# Mutations in a minibinder against a Myxococcales porin

The target was a porin from a Myxococcales bacterium.

Target sequence: MTIAGVASGSGTDIPADNWRPTADVGYAVSMGEMRGKINTATVQLKLEYANDVRSSAGTIAIGNTISANGMLDPTTTTDISTLRAYRFWRPVWNIIGDGTNLACCAVGGAVAVFKA

Starting binder: QRELSREEGKVAHYVFAEIVSNPELAERLLEDPEFLRFLRERYSREAVEYILRLIRRVAEAYSSGEYEVEVDLDFEPPEELEEILR

Computed backbone of the complex, before any changes:
């Protein structure tokens, strides 16, 4: 998918897939990739959680940050149990720009969540 | 961080999608000489190492019941790879 953002600092969270009900989850395995970077762009795969899909309660970073084109090594995030306190979760891409220029890239990723 | 070819990235995604619902398959592939030969004959050493590391992380998982995968579905895997993963 192609993502874009301008915001520096915490950046912008862009949904990677639909919200889904939270199950009894413990950890995640993930992979991620950036291609076609335009301007300064840093991306990271996260899991977003909420009790109301219109009001995000927060995120958990599950991948390392990606600042150049390429694939990250696969990552295991050993504690995503915070999700169990919330009714819904979804994968998101965070993109951090420089605050001025439009950061843009193609991203691809996958995440599997597992019971502890 | 690794810069894999577009095909190598798609193969990694395909393998990930096939094994996240099947931890027994992940464990088998790590010791399957036909799979290892298939990968080494077709892909760079970096891609093979990436794919094997990915499989190992999934094989260490405790349960196959609660997982989500975002997969690029426009990739058609080589027939030999489909047979090996079957």
């Amino acid at each position: 998918m192609t993502i874009a953002g301008v915001a520096s600092g915490s950046g912008t969270d862009i949904p990677a897939d639909n919200w889904r009900p939270t199950a009894d989850v413990g950890y995640a395995v993930s992979m991620g990739e950036m291609r076609g970077k335009i301007n300064t762009a840093t991306v990271q795969l996260k899991l977003e959680y909420a009790n109301d899909v219109r009001s995000s309660a927060g995120t958990i970073a599950i991948g390392n940050t990606i600042s150049a084109n390429g694939m990250l090594d696969p990552t295991t995030t050993t504690d995503i149990s915070t999700l169990r306190a919330y009714r819904f979760w979804r994968p998101v891409w965070n993109i951090i720009g420089d605050g001025t220029n439009l950061a843009c890239c193609a991203v691809g990723g996958a995440v599997a969540v597992f019971k502890a | 961080q690794r810069e894999l070819s577009r095909e190598e990235g798609k193969v990694a995604h395909y393998v990930f999608a096939e094994i996240v619902s099947n931890p027994e398959l992940a464990e088998r592939l790590l010791e399957d000489p036909e799979f290892l030969r298939f990968l080494r004959e077709r892909y760079s050493r970096e891609a093979v190492e990436y794919i094997l590391r990915l499989i190992r992380r999934v094989a260490e998982a405790y349960s196959s019941g609660e997982y989500e995968v975002e997969v690029d579905l426009d990739f058609e895997p080589p027939e030999e790879l489909e047979e090996i993963l079957r």

All structures and effects on binding described here were computed, and none was measured.

## The first strand, helix 1 and the connecting loop

Trial 1 introduced Glu68Met into the binder's first strand, where the glutamate formed a salt bridge with target Arg20 and lay against Trp89. The variant ranked better and became the parent. Methionine packed on both residues and gained a backbone hydrogen bond to target Val111, which probably outweighed the lost charge pair.

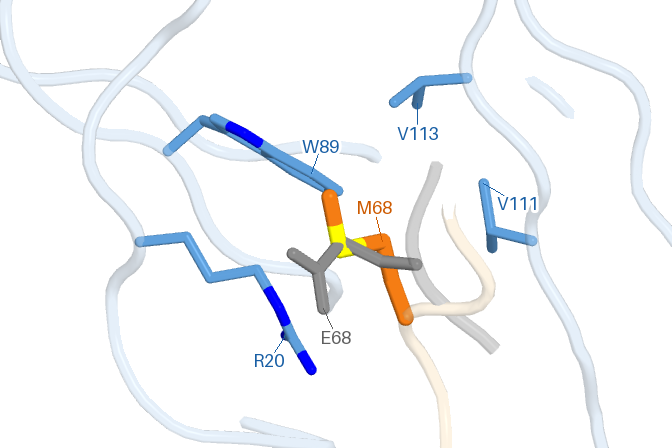
Glu68Met beside target Arg20, Trp89 and Val111, with the old side chain gray, the new one orange and target residues blue. Only one of the repeated predictions is pictured each time, with dashes for its possible hydrogen bonds; the text follows the consensus of the predictions, so the two can differ.

Trial 2 combined Phe16Met + Ala61Glu. Phe16, in helix 1, covered target Val29, Met31 and Ala110 to Ala112, while the loop residue Ala61 touched Tyr27 and Phe114. Predicted affinity fell sharply, and no reliable complex emerged. Losing the ring or placing a charge beside aromatic residues could each have been responsible.

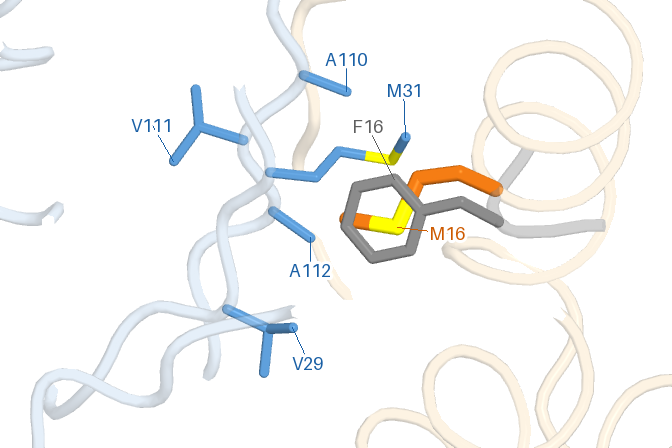
Phe16Met with target Val29, Met31 and Ala110 to Ala112.

In trial 3, Gly65Ile replaced a loop glycine that grazed target Val113 and Phe114. The design ranked lower. Isoleucine reached target Ala112 and Phe114, but binder Met68 lost its backbone bond and Arg57 its packing, suggesting that the branched residue disturbed its surroundings.

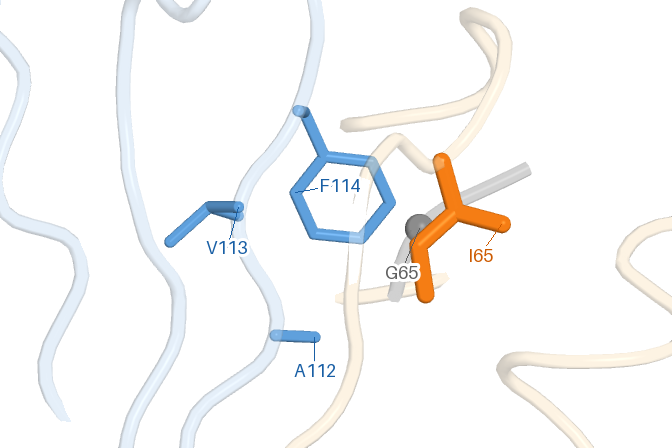
Gly65Ile near target Ala112, Val113 and Phe114.

Trial 4 tested Ala12Asn at a helix 1 position in only faint contact with target Met31. The predicted effect was strongly negative, and the binder could not be placed with confidence. There may have been little room for a larger, polar group.

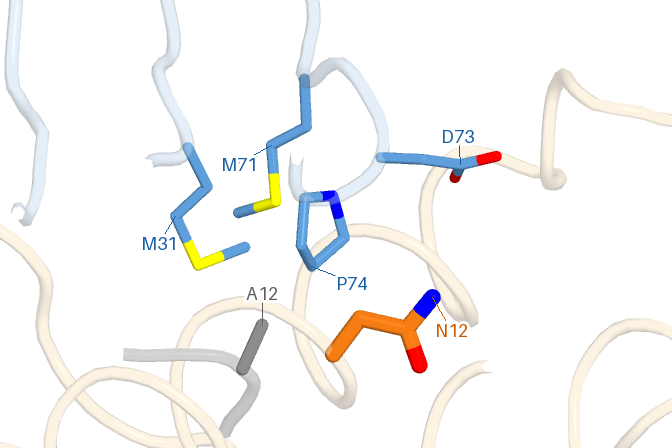
Ala12Asn with target Met31, Met71, Asp73 and Pro74.

His13Glu + Phe16Gln, in trial 5, altered two helix 1 residues: His13 rested on target Met31 and Gly109, and Phe16 on the adjoining nonpolar patch. The pair ranked far worse and gave no dependable binding mode, plausibly because flexible polar groups replaced two rings over a hydrophobic surface.

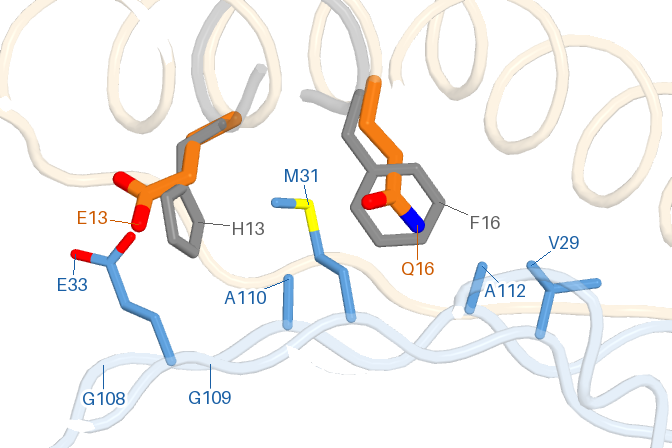
His13Glu + Phe16Gln, laid onto the parent's pose, near target Val29, Met31, Gly109 and Ala110.

## Helix 4 and the flanking contacts

Trial 6 joined Arg57Gln + Gly65Ile. Arg57, in helix 4, lay against target Val29 and Thr75, and Gly65 skimmed Val113 and Phe114. Predicted affinity fell. Glutamine hydrogen-bonded to target Thr76 and the Pro74 backbone, and isoleucine met Phe114. Since Gly65Ile alone had also ranked lower, the glutamine was not necessarily at fault.

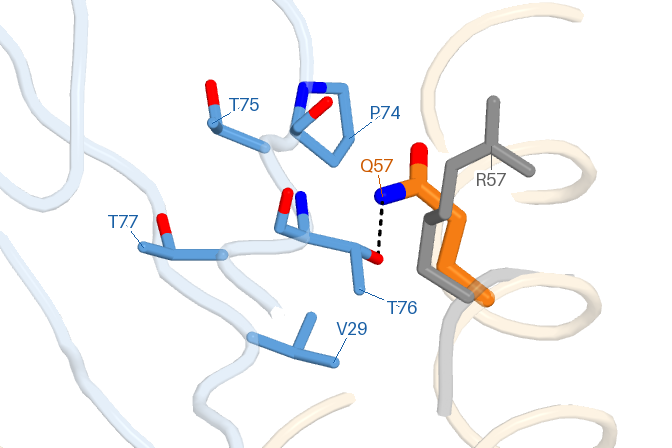
Arg57Gln among target Val29, Pro74, Thr75 and Thr76.

Trial 7 paired Tyr50Phe + Glu66Ala. Tyr50, in helix 4, contacted target Met31 and Met71 through Pro74 and hydrogen-bonded to the Leu72 backbone; Glu66 shared a backbone bond with target Val113. The variant ranked much lower, with its placement uncertain. Alanine could in principle keep a backbone bond, so the missing tyrosine hydroxyl was the likelier cause.

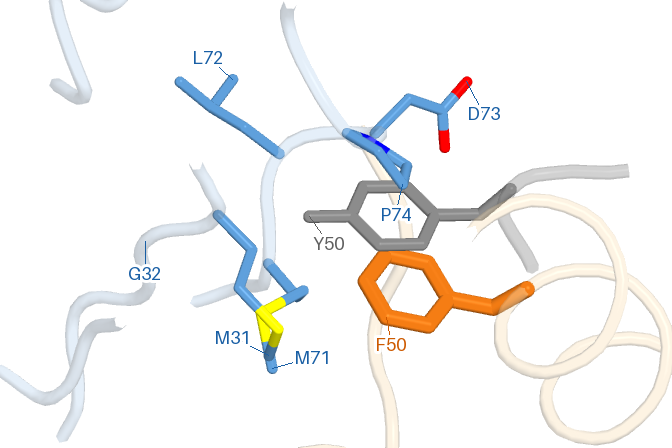
Tyr50Phe with target Met31 and Met71 through Pro74.

In trial 8, Leu4Asp + Glu66Leu changed the N-terminal leucine lying on target Met71 and the glutamate paired with target Val113. The predicted effect was negative. Aspartate found no stable partner, and Leu66 touched target Phe114 but lacked the backbone bond. Either loss might have mattered.

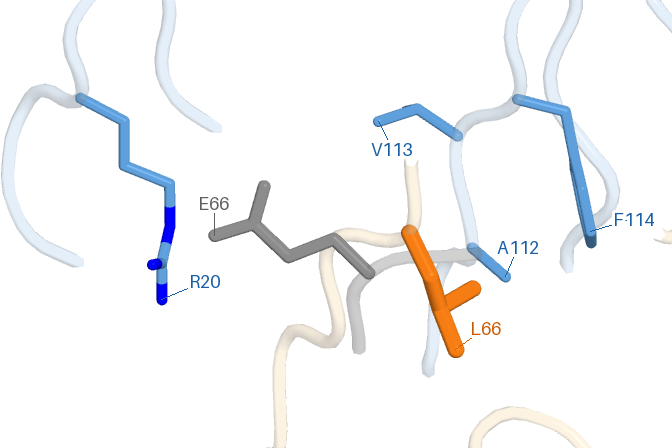
Glu66Leu near target Arg20, Val113 and Phe114.

Leu4Glu + Gly65Asp followed in trial 9, again replacing the leucine on target Met71, along with the glycine near Val113 and Phe114. Predicted affinity dropped steeply. Glu4 made no lasting contact and Asp65 only brushed target Lys115, so the new charges apparently offered little in return for leucine's packing and glycine's flexibility.

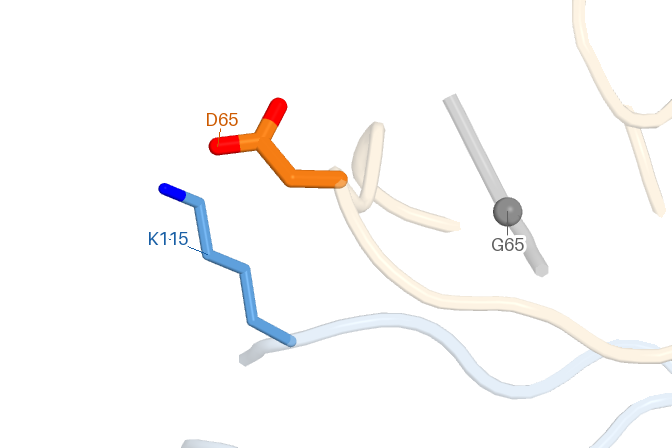
Gly65Asp near target Lys115, with the old binder laid onto the new pose.

Trial 10 made Val58Trp in helix 4, where valine sat against target Phe114. It ranked far worse, and no trustworthy complex was obtained. The indole was probably too bulky for the space.

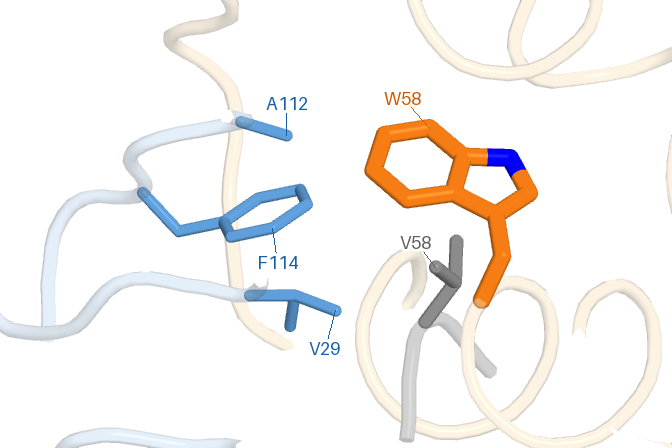
Val58Trp with target Val29, Ala112 and Phe114.

## The surface around target Met31

Trial 11 applied His13Ala + Tyr50Phe, removing the imidazole on target Met31 and Gly109 and the hydroxyl bonded to the Leu72 backbone. The predicted effect was strongly negative, leaving the binding mode unresolved. Both designs carrying Phe50 had now behaved this way, although neither isolated it.

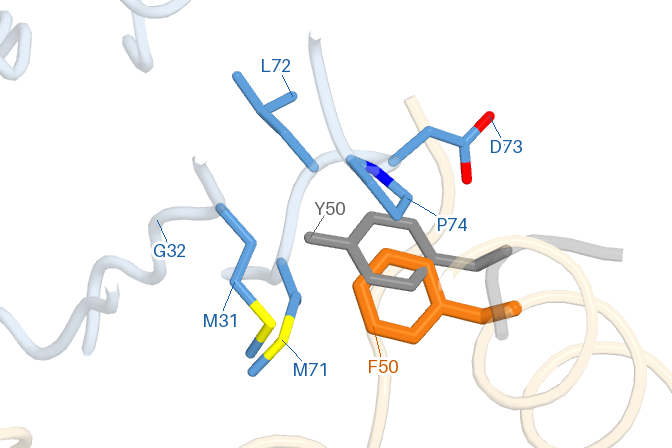
Tyr50Phe beside target Met31, Leu72 and Pro74.

Trial 12 changed only the histidine over target Met31 and Gly109, through His13Ser. The design ranked worse. Serine scarcely reached Met31, implying that this position needed a larger side chain to cover the surface.

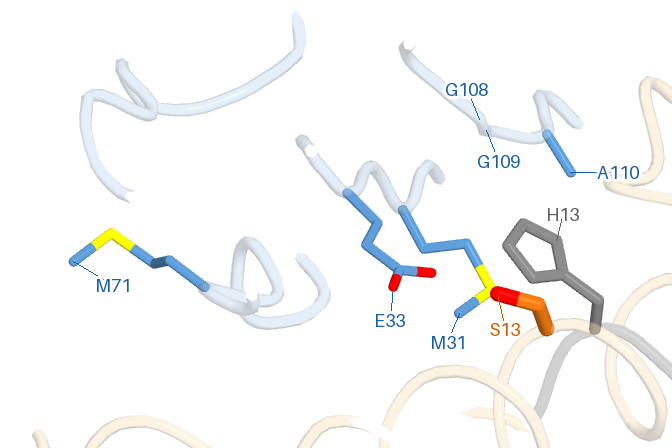
His13Ser with target Met31, Glu33 and Gly109.

In trial 13, Tyr50Arg replaced the ring nestled between target Met31 and the Met71 to Pro74 loop. Predicted affinity fell greatly, and the model gave no confident arrangement. Despite the nearby target Asp73, arginine presumably could not reproduce tyrosine's shape and hydrogen bond.

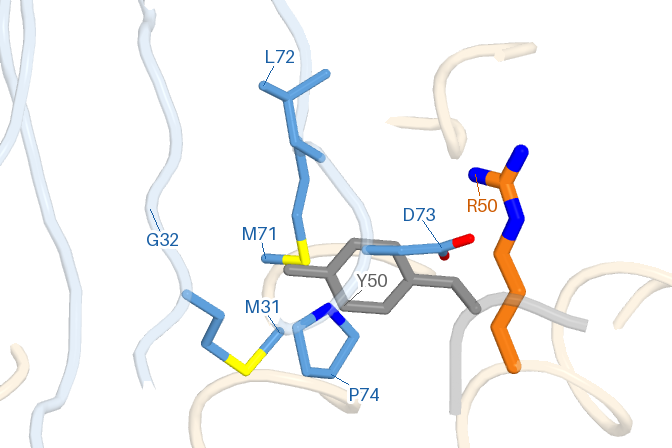
Tyr50Arg near target Met31, Leu72 and Asp73.

Trial 14 combined Gly9Arg + Ala61Tyr. Gly9, in helix 1, made marginal contact with target Glu33 and Met71; Ala61 touched target Tyr27 and Phe114 and hydrogen-bonded through its backbone to Tyr27. The variant ranked higher and was the new parent. Arg9 formed a salt bridge with Glu33 and packed on Met71, though close to the like charge of target Arg35, while Tyr61 leaned on Tyr27. The charge pair, the aromatic contact or both may have helped.

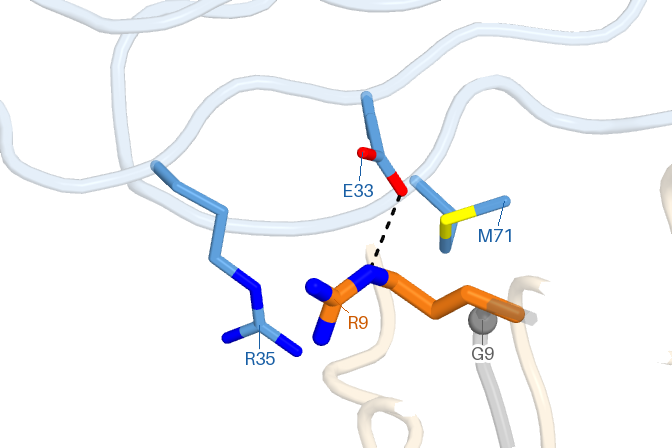
Gly9Arg among target Glu33, Arg35 and Met71.

Trial 15 introduced Ala12Trp + Tyr50Gln, changing the alanine at the edge of target Met31 and the tyrosine bonded to the Leu72 backbone. The pair ranked far lower, without a credible bound structure. Crowding at position 12 and loss of the ring at 50 were both consistent with earlier trials.

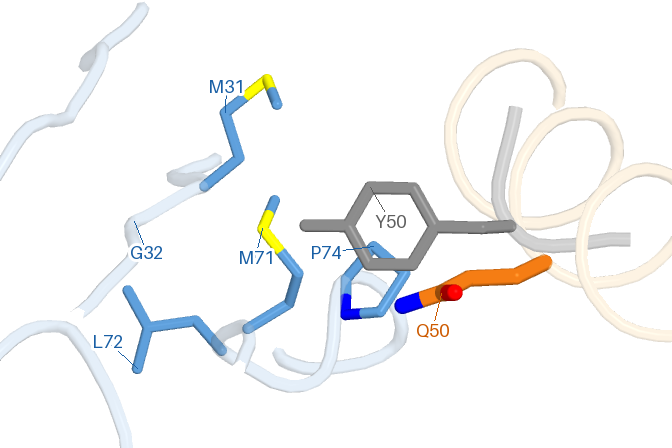
Tyr50Gln, laid onto the parent's pose, with target Met31, Met71, Leu72 and Pro74.

In trial 16, Glu3Arg + His13Tyr replaced a glutamate that formed a salt bridge with target Arg35 and touched Asn69, and the histidine on Met31 and Gly109. Predicted affinity rose, and both mutations were carried forward. Tyr13 spread across target Met31, Glu33, Gly109 and Ala110, hydrogen-bonding to Glu33 and the Gly109 backbone. Arg3 had no consistent contact, which made tyrosine the more probable contributor, though it was not tested alone.

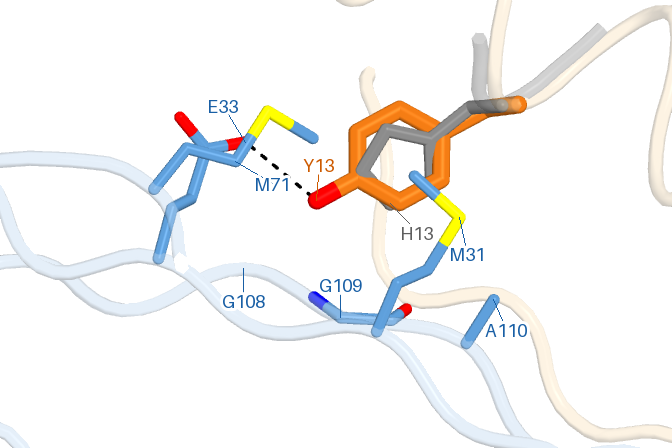
His13Tyr with target Met31, Glu33, Gly109 and Ala110.

## The first strand and the N-terminus

Trial 17 tested Tyr67Glu at a strand position that lightly touched target Arg20, Val111 and Ala112. It ranked much worse. Glutamate gained a salt bridge with Arg20, packing on Trp89 and a backbone bond to Val113, so the local contacts did not explain the result. Farther away, binder Gln1 and Arg2 lost their bonds to target Ala68, Met71 and Asp73, perhaps reflecting a shift of the binder.

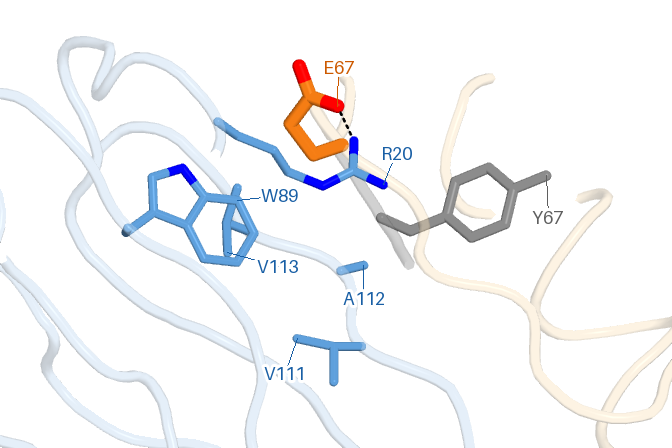
Tyr67Glu near target Arg20, Trp89 and Val113.

Trial 18 paired Arg57Lys + Val69Phe. Arg57 rested on target Val29, and the strand residue Val69 just reached Gly109 and Ala110. The predicted effect was positive, making this design the parent. Lysine kept Val29 and added Pro74, while phenylalanine contacted target Ala16, Pro91 and Gly109 to Val111. Filling that nonpolar site was a likely benefit, although the two mutations were not separated.

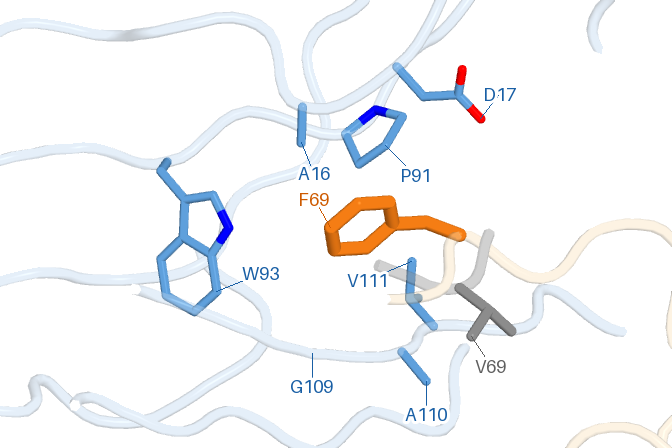
Val69Phe among target Ala16, Pro91 and Gly109 to Val111.

Trial 19 made Gln1Glu + Tyr13Ser. Gln1 hydrogen-bonded to the target's Ala68 backbone and touched Met71 and Leu72, and Tyr13 spanned target Met31, Glu33, Gly109 and Ala110. Predicted affinity fell sharply, with no reliable placement. The result agreed with the earlier serine at position 13, though the new terminal charge may have contributed.

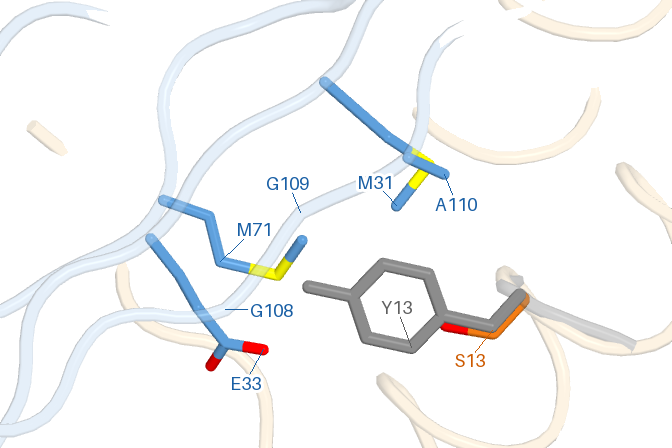
Tyr13Ser, laid onto the parent's pose, with target Met31, Glu33 and Gly109.

## The interface as a whole

The best design came from trial 18 and carried Glu3Arg + Gly9Arg + His13Tyr + Arg57Lys + Ala61Tyr + Glu68Met + Val69Phe. It ranked far better than the starting binder, and its interface was predicted with confidence.

Final binder: QRRLSREERKVAYYVFAEIVSNPELAERLLEDPEFLRFLRERYSREAVEYILRLIRKVAEYYSSGEYMFEVDLDFEPPEELEEILR

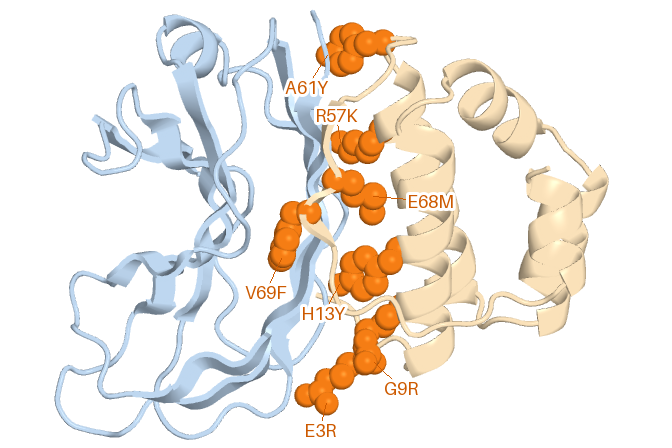
The final complex, with the target pale blue, the binder pale orange and side chains that differ from the start as orange spheres.

The predictions favored aromatic side chains over the target's nonpolar strand surface: binder Tyr13 on Met31 and Gly109, Phe16 on Val29 and Ala110 to Ala112, and Phe69 beside Pro91. Tyr50, with its hydrogen bond to the target's Leu72 backbone, tolerated none of the replacements tried, though only arginine was tested alone.

Around this core, the preferred binder had Arg9 facing target Glu33, Arg2 and Arg53 facing Asp73, Leu4 on Met71, Lys57 on Val29 and Pro74, and Tyr61 on Tyr27. Methionine was favored over glutamate at 68, and binder Glu66 and Val71 made backbone bonds to target Val113 and Gly109. Support for several of these choices came only from paired mutations or modelled contacts.

The predictions argued against enlarging binder Ala12, Val58 or Gly65, shrinking position 13, replacing Phe16, or placing acidic residues at 4 or 67. An added salt bridge or hydrophobic contact did not ensure a higher rank when contacts elsewhere were lost.